The target was 5-hydroxyisourate hydrolase from Pseudomonadota.

Target sequence: MAVLTSHLLNGVDGSHAGHVGITLEQIDDDGTRRPVLDTRTDAGGRLSAEVEVDGAGSYEMVIASGDYFNDFDLPEAGVQFLTEIVIRFRMPDPAGRYHIPVIMAPHNFSCWWGN

Starting minibinder sequence: SKEDQVKKFEKLANNYLEQIDGYSEEFKDEKKQAKIELKDMLKVVKNLDEEDIEQLQKVAKQVFNQFKQKVKAKQ

Co-folded model of the target and the binder:
């Protein structure tokens, strides 16, 4: 089992992004998609999940940032451009630990691997 | 300590912001984009775990280097 973790942070005010919808799909070489995870971050903006992983597969994590910012009282920010964040990656070690922190905002995002 | 890593990151990111401010206003769009990214990082850094702060330093450096490359491409 691999361990997938994330920490979502709000780039507008610096807060933890709690209760944000997250899905994960496995994408096979033939393009077939299989649901793996459908959850929300906790109140501290964190995801921690054990997932059964095919080391050869691709994975796509979708973060429902648009729904989050629709519920967030935005000041004079412009039109919300990003409706969701999609990160495609591999988990080549099926027993590995993978941590993907994300700073999200209505018009941009940054993500990186945390060790 | 986490507080030391936060202070180190804040010093690094503010130094990049100062260097960006020194560029001509002909690059105002490139300056604005890089500054938004660095300022968003500054807003969140206190709430990150130590390991994420350490990696965020590398991301901040990449933002600054990409800004310099965009400026060079316009010259």

All structures were generated by a model, and all effects on binding were predicted from those structures rather than measured.

## Variant 1: positions 55, 56 and 59

With phenylalanine in place of each of the binder's Gln55, Leu56 and Val59, affinity was predicted to decrease relative to the starting design, which remained the baseline. All three original residues lay on helix 3 against the target's Trp112, and Gln55 also touched target Gly114. The variant could not be placed reliably, leaving its contacts unknown. Three rings may have been too bulky to gather around one indole.

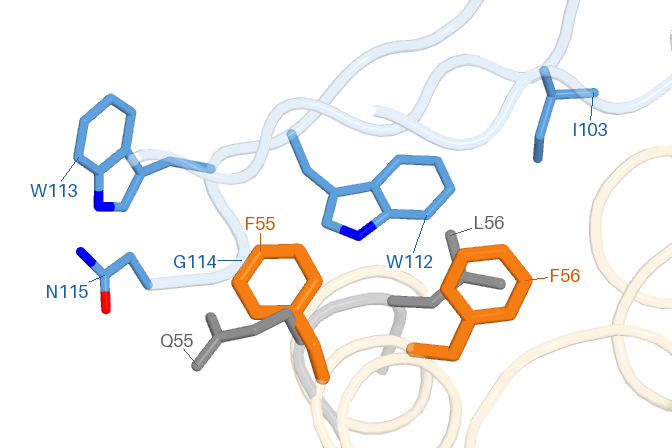
Phenylalanine in place of binder Gln55 and Leu56 near target Ile103, Trp112 and Gly114, with old side chains gray, new ones orange and target residues blue. These views use one predicted model apiece and draw its polar contacts as dashes; a bond that most other predictions lack is treated as absent in the text.

## Variant 2: positions 37, 40 and 44

Leucine in place of Glu37, histidine in place of Asp40 and alanine in place of Val44 were evaluated on helix 2. This binder was predicted to bind more strongly and became the baseline. Glu37 had only grazed the target's Ser110, whereas Leu37 rested against target Asn108. His40 kept the contact with the target's Gly11 and added a hydrogen bond to Asn108. Ala44 still met target Leu9 and Ile103, but no longer Gly14. Elsewhere, binder Leu56 reached Ile103, while binder Lys43 lost its hydrogen bond to the target's Val12 backbone. The smaller residue at 44 may have let the helices settle closer, although its share of the gain could not be separated.

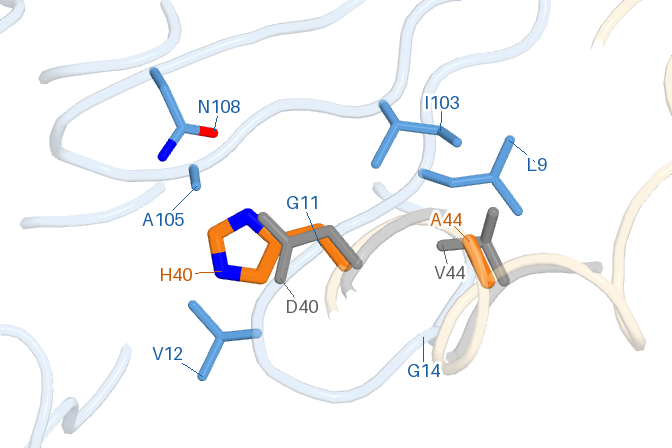
Alanine in place of binder Val44 and histidine in place of Asp40, with target Leu9, Gly11, Ile103 and Asn108.

## Variant 3: positions 43, 52 and 56

For the variant with arginine in place of Lys43, glycine in place of Asp52 and phenylalanine in place of Leu56, predicted affinity declined sharply, and no dependable binding arrangement emerged. Lys43 had merely brushed the target's Gly11–Gly14 loop. Asp52, however, had hydrogen-bonded to target His99, lain against Pro101 and bonded through its backbone to Trp112. Glycine removed that side chain and probably loosened helix 3, while phenylalanine may have crowded Leu56's place beside target Ile103 and Trp112.

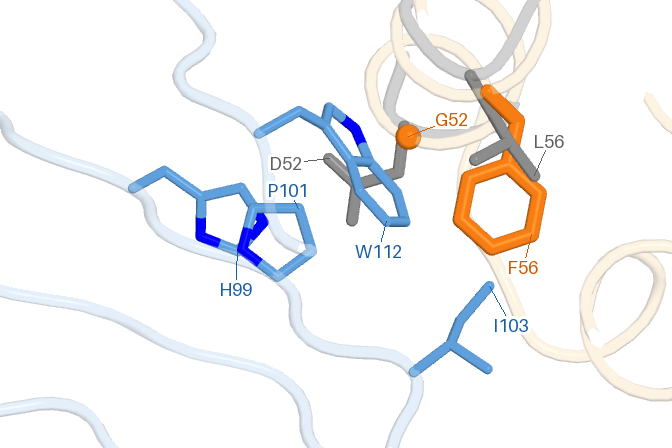
Glycine in place of binder Asp52 and phenylalanine in place of Leu56, overlaid on the baseline's pose near target His99, Pro101, Ile103 and Trp112.

## Variant 4: positions 36 and 41

Following the introduction of aspartate in place of Ile36 and glutamine in place of Met41, predicted affinity increased greatly, and both replacements were carried forward. Ile36 had scarcely reached the target's Asn108, but Asp36 hydrogen-bonded to target His107. Gln41 preserved methionine's packing on target Ile103 and added a hydrogen bond to Ser110, while binder His40 gained contact with target Ala105. Polar groups apparently suited this side of helix 2, where the target offered them partners.

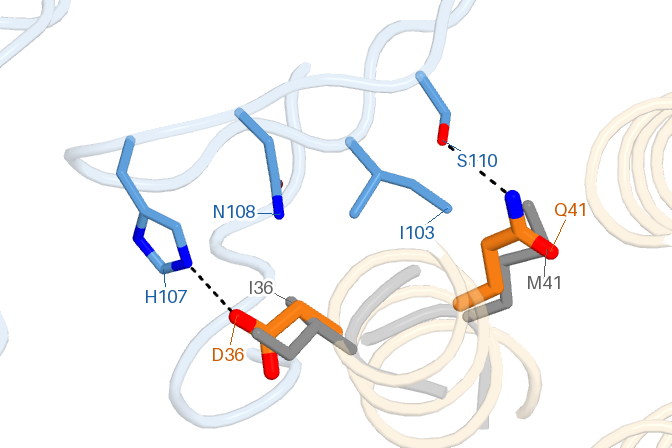
Glutamine in place of binder Met41 and aspartate in place of Ile36, with target Ile103, His107, Asn108 and Ser110.

## Variant 5: positions 36, 44 and 56

Asparagine in place of Asp36 was evaluated with valine in place of both Ala44 and Leu56. This binder was predicted to bind far more weakly than the baseline. Asn36 lost the hydrogen bond to the target's His107, and the shorter Val56 held target Trp112 without reaching Ile103. Val44 touched target Gly14 again. Binder Asp52 now leaned on Trp112 but lost its backbone bond to it, and Gln41 lost its bond to target Ser110, suggesting that the helices had shifted.

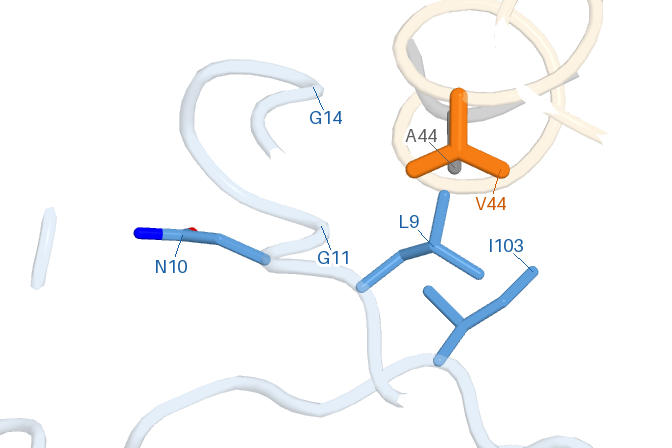
Valine in place of binder Ala44, with target Leu9, Gly14 and Ile103.

## Variant 6: positions 43 and 48

For the variant with glutamate in place of Lys43 and methionine in place of Leu48, predicted affinity fell steeply. Lys43 had by then been resting on the target's Asp13, whereas Glu43 hardly met that loop, plausibly because like charges repel. Met48, in the binder's loop between helices 2 and 3, kept leucine's contacts with target Leu9 and Trp112, but binder Asp52 lost its backbone bond to Trp112.

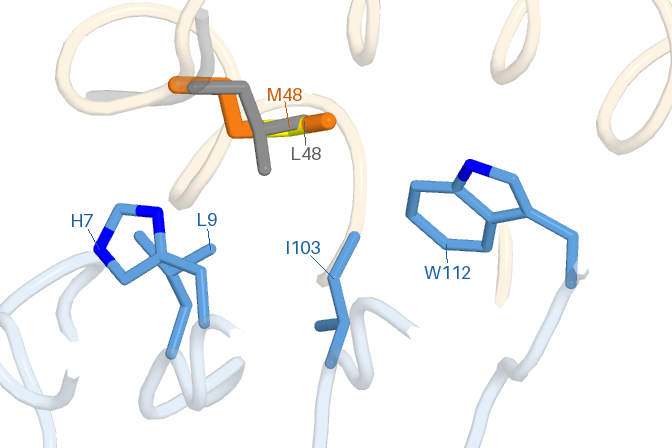
Methionine in place of binder Leu48, with target His7, Leu9, Ile103 and Trp112.

## Variant 7: positions 43 and 48

With arginine in place of Lys43 and tryptophan in place of Leu48, affinity was predicted to drop far below that of the baseline. Arg43 stayed on the target's Asp13 and added a hydrogen bond to the Gly11 backbone. Trp48 extended beyond target Leu9 and Trp112 to His7, Pro101, Val102 and Ile103, and binder Asn47 reached Leu9. Yet binder His40, Gln41 and Ala44 lost their links to target Ala105, Ser110 and Ile103, respectively. The large ring may have gained its contacts by levering helix 2 away.

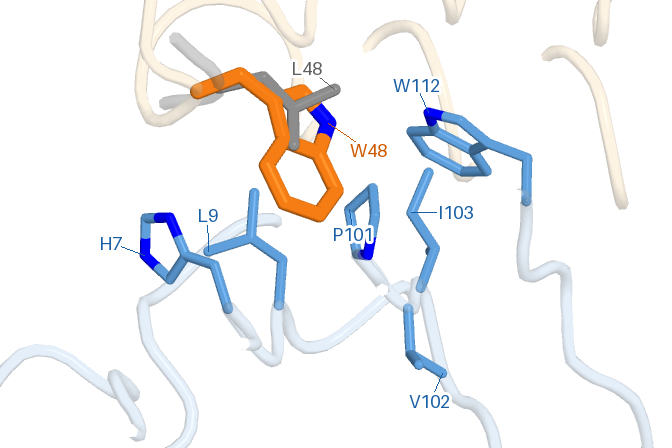
Tryptophan in place of binder Leu48, with target His7, Leu9, Pro101, Val102, Ile103 and Trp112.

## Variant 8: positions 37, 48 and 49

Tyrosine in place of Leu37, isoleucine in place of Leu48 and serine in place of Asp49 were evaluated together. The computed binding was much weaker than the baseline's. Tyr37 added the target's Phe109 to the Asn108 contact, and Ile48 exchanged target Trp112 for Ile103. Uncharged Ser49 gave up the salt bridge to target Arg46 and found no lasting partner. The losses in the binder's loop seemed the likelier cause.

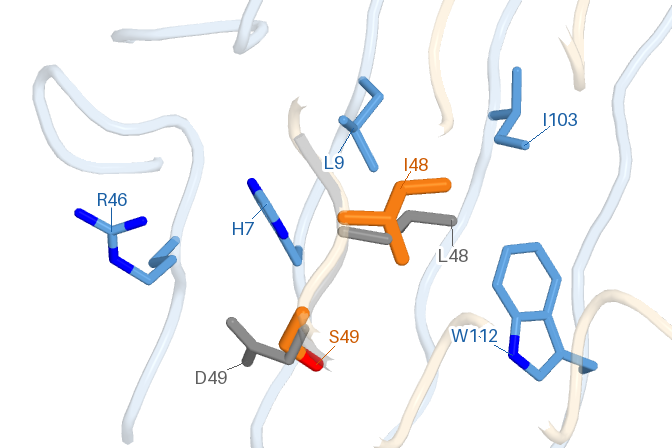
Isoleucine in place of binder Leu48 and serine in place of Asp49, with target Leu9, Arg46, Ile103 and Trp112.

## Variant 9: positions 40, 41 and 43

For the variant with leucine in place of His40, phenylalanine in place of Gln41 and serine in place of Lys43, predicted affinity declined greatly. Leu40 lay against the target's Gly11, Ile103 and Phe109 but could not bond to Asn108. Phe41 lost the bond to target Ser110 and only skimmed Ile103. Ser43 left target Asp13 and hydrogen-bonded to the backbone at Gly11 and Gly14. Binder Asp36, Leu37 and Leu56 also lost contacts, so a closer hold on the target's loop may have come at the expense of the opposite side.

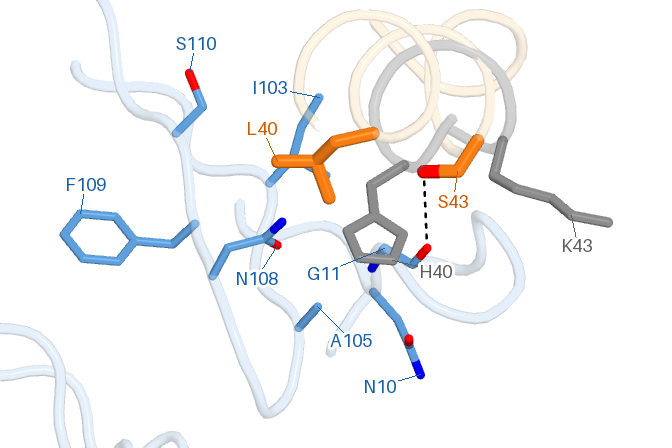
Leucine in place of binder His40 and serine in place of Lys43, with target Gly11, Ile103, Asn108 and Phe109.

## Variant 10: positions 37, 47 and 48

Predicted affinity decreased sharply with phenylalanine in place of Leu37, glutamate in place of Asn47 and methionine in place of Leu48. The position of this binder was too uncertain to assign contacts. In the baseline, Asn47 at the end of helix 2 had hydrogen-bonded to the target's Gly14 backbone and rested on His16. Glutamate cannot donate a hydrogen bond as an amide can, which may have mattered, though altered packing at 37 and 48 could also have contributed.

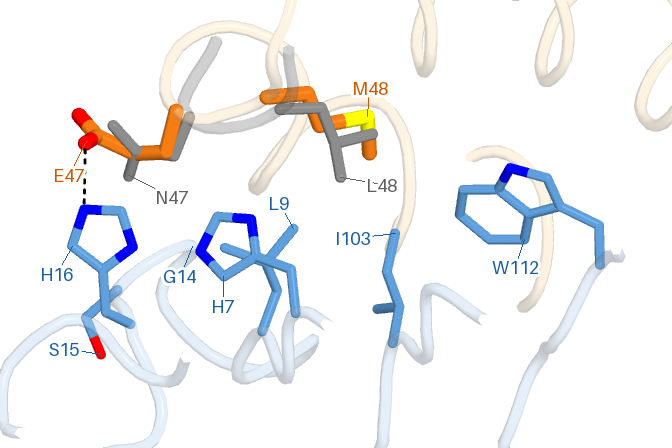
Glutamate in place of binder Asn47 and methionine in place of Leu48, with target Leu9, Gly14, His16 and Trp112.

## Variant 11: positions 36, 47 and 51

Tyrosine in place of both Asp36 and Asn47 was evaluated with lysine in place of Glu51. This binder was expected to bind far more weakly, and it yielded no trustworthy complex. Glu51 had made no stable contact with the target. Suspicion therefore fell on the tyrosines, whose bulky rings supplanted small residues bonded to target His107 and Gly14.

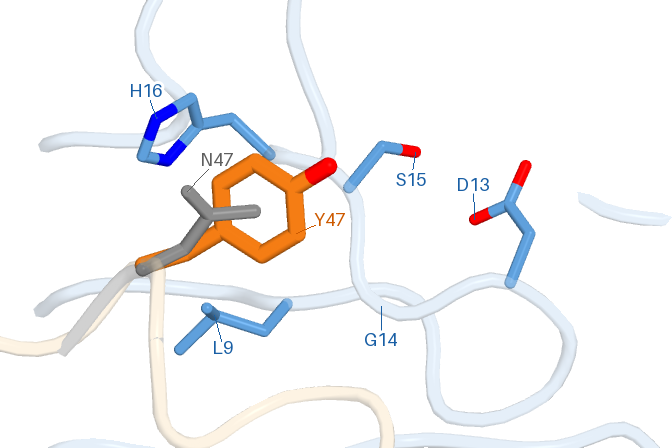
Tyrosine in place of binder Asn47, with target Gly14, Ser15 and His16.

## Variant 12: positions 40, 43 and 50

For the variant with serine in place of His40, arginine in place of Lys43 and proline in place of Glu50, predicted affinity improved, establishing a new baseline. Ser40 relinquished the target's Ala105 and Asn108 but hydrogen-bonded to the Gly11 backbone. Arg43 also bonded to that backbone and lay along target Val12 and Asp13. Binder Asp36 lost its bond to target His107, which was evidently dispensable here. Neither residue at 50 held the target, although proline may have steadied the start of helix 3. Arg43 had also appeared in variants 3 and 7, so any benefit from it depended on the accompanying replacements.

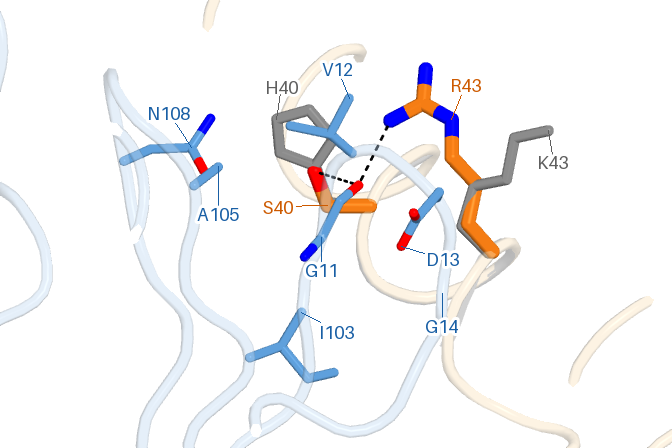
Serine in place of binder His40 and arginine in place of Lys43, with target Gly11, Val12, Asp13 and Asn108.

## Variant 13: positions 41, 43 and 44

With phenylalanine in place of Gln41, tyrosine in place of Arg43 and threonine in place of Ala44, predicted affinity fell well below the new baseline. Phe41 touched the target's Ile103 and Ser110 without hydrogen bonding, and Tyr43 retained only target Val12. Thr44 reached target Gly14, as valine had. Binder Ser40 and Asp52 lost their bonds to target Gly11 and Trp112, consistent with added bulk displacing the binder.

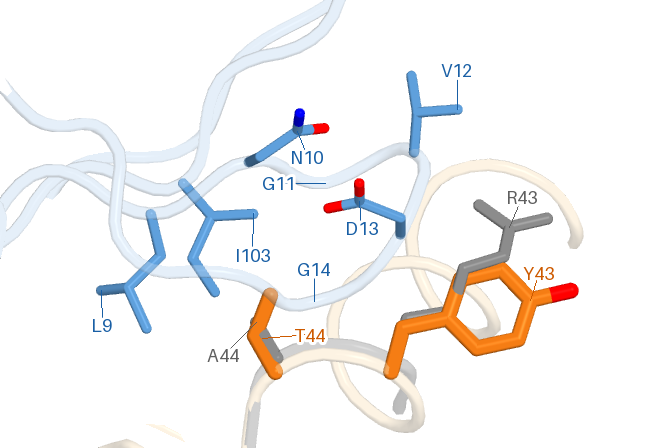
Threonine in place of binder Ala44 and tyrosine in place of Arg43, with target Leu9, Gly11, Val12, Gly14 and Ile103.

## Variant 14: positions 32 and 44

Arginine in place of Lys32 and glutamate in place of Ala44 were evaluated next. Binding was predicted to be much weaker, with no convincing placement on the target. The replacement at 32 was conservative and involved no persistent contact. Glu44 was the more probable cause, since it brought a long, charged side chain to the nonpolar patch of target Leu9 and Ile103.

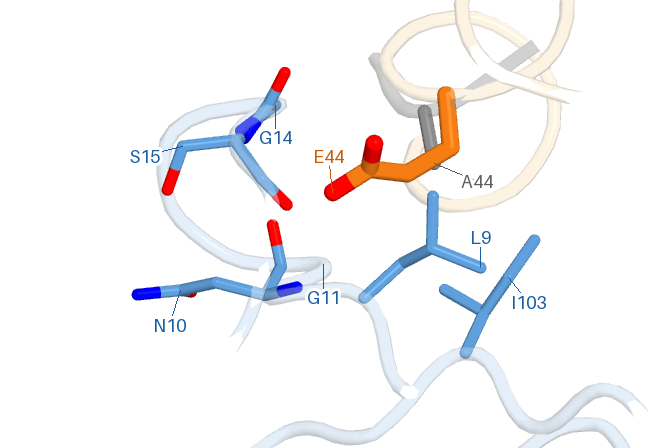
Glutamate in place of binder Ala44, with target Leu9, Gly14 and Ile103.

## Variant 15: positions 32, 41 and 47

For the variant with histidine in place of both Lys32 and Asn47 and asparagine in place of Gln41, predicted affinity declined. Position 32 remained clear of the target, and Asn41 reproduced glutamine's contacts with target Ile103 and Ser110. His47 still met target His16 but lost the hydrogen bond to the Gly14 backbone, the most visible explanation for the decline.

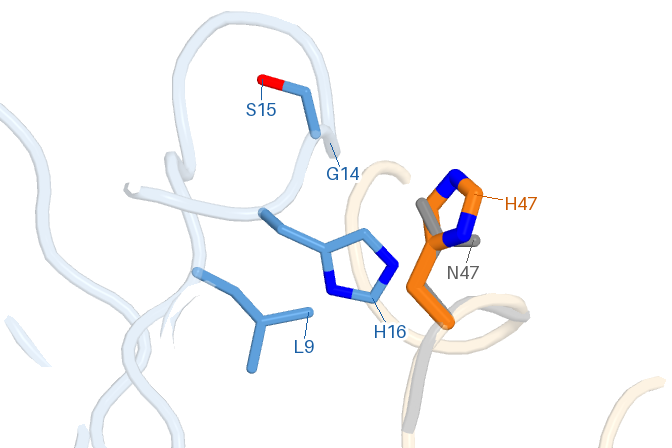
Histidine in place of binder Asn47, with target Gly14, Ser15 and His16.

## Variant 16: positions 32, 37 and 55

Affinity was predicted to decrease from the baseline with tyrosine in place of Lys32, histidine in place of Leu37 and methionine in place of Gln55. Tyr32 made no steady contact, and Met55 lay on the target's Trp112 as glutamine had. His37 kept target Asn108 and added hydrogen bonds to Ser110 and the Phe109 backbone, while binder Asp36 bonded to Asn108. These contacts did not explain the outcome.

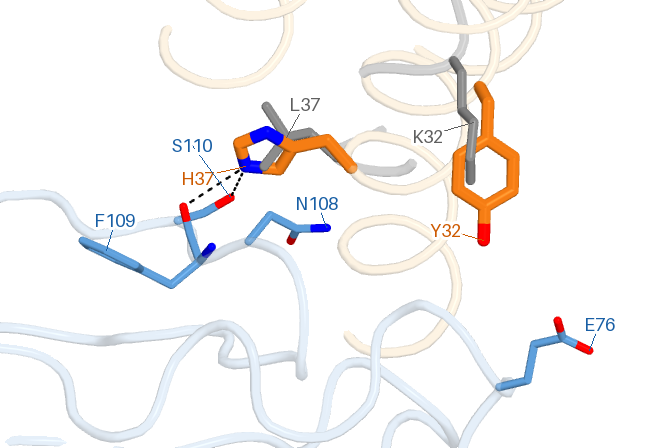
Histidine in place of binder Leu37 and tyrosine in place of Lys32, with target Glu76, Asn108, Phe109 and Ser110.

## Variant 17: positions 37, 43 and 49

Tryptophan in place of Leu37, leucine in place of Arg43 and glutamate in place of Asp49 were evaluated together. This binder was predicted to bind far more weakly. Trp37 left the target's Asn108 to pack and hydrogen-bond at Ser110, and Glu49 preserved the salt bridge to target Arg46. Leu43 touched only target Asp13, offering neither a positive charge nor a side-chain bond to Gly11. That loss, along with binder Leu56's departure from target Ile103, probably contributed.

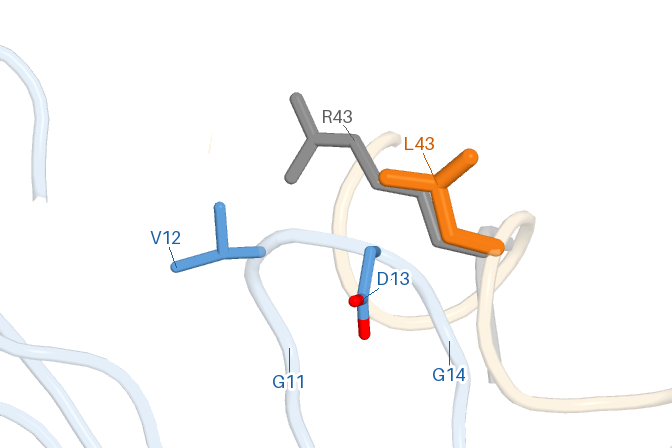
Leucine in place of binder Arg43, with target Gly11, Val12 and Asp13.

## Variant 18: positions 36, 41 and 43

For the variant with threonine in place of Asp36, methionine in place of Gln41 and lysine in place of Arg43, predicted affinity declined steeply. Thr36, like aspartate, only grazed the target's Asn108. Met41 kept target Ile103 but lost the bond to Ser110, and Lys43 kept target Asp13 but lost Val12 and the bond to Gly11. Packing and charge alone thus appeared insufficient at 41 and 43.

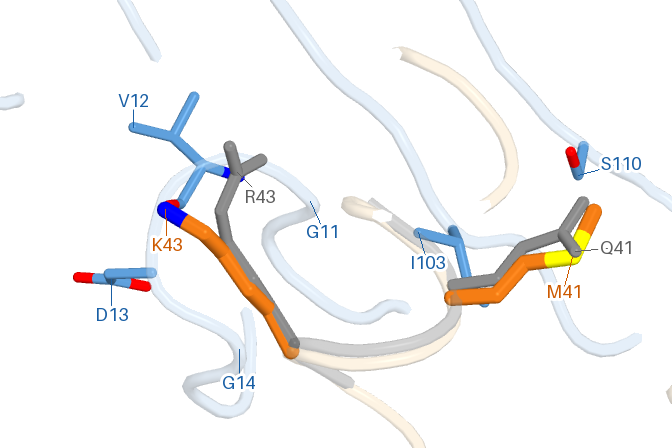
Lysine in place of binder Arg43 and methionine in place of Gln41, with target Gly11, Val12, Asp13, Ile103 and Ser110.

## The resulting design

Variant 12 was the best design overall, with a confidently modelled interface and far stronger predicted binding than the starting design. It carried Asp36, Leu37, Ser40, Gln41, Arg43, Ala44 and Pro50.

Final sequence: SKEDQVKKFEKLANNYLEQIDGYSEEFKDEKKQAKDLLKSQLRAVKNLDPEDIEQLQKVAKQVFNQFKQKVKAKQ

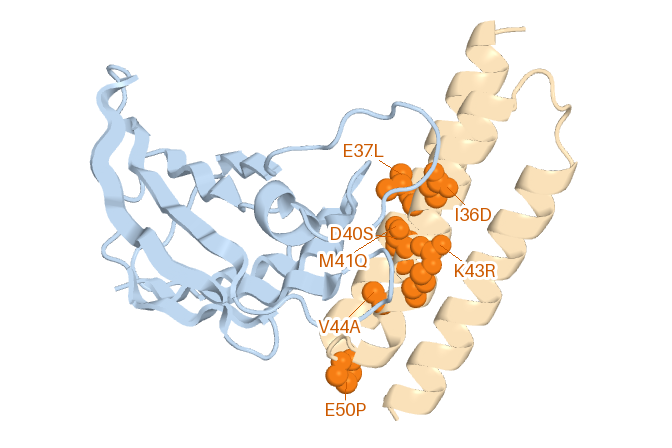
The whole final complex, with the target pale blue, the binder pale orange and side chains that differ from the start shown as orange spheres.

Because replacements always came in groups, preferences at single positions remained inferences. The predictions favored a closely fitted nonpolar center, with small Ala44 and medium-sized Leu48 and Leu56 against the target's Leu9, Ile103 and Trp112, and with binder Gln55 and Val59 also covering Trp112. Around this center they favored well-placed polar groups. Binder Ser40, Arg43 and Asn47 bonded to the backbone of the target's Gly11–Gly14 loop, the amide of Gln41 reached target Ser110, and the acidic Asp49 and Asp52 met target Arg46 and His99. Leucine was preferred at 37, against target Asn108.

The predictions disfavored variants with anything larger than alanine at 44, a negative charge at 43 or glycine at 52, as well as those lacking the hydrogen bonds from 41, 43 or 47. Every variant that introduced phenylalanine, tyrosine or tryptophan also had weaker predicted binding, even when the ring made additional contacts.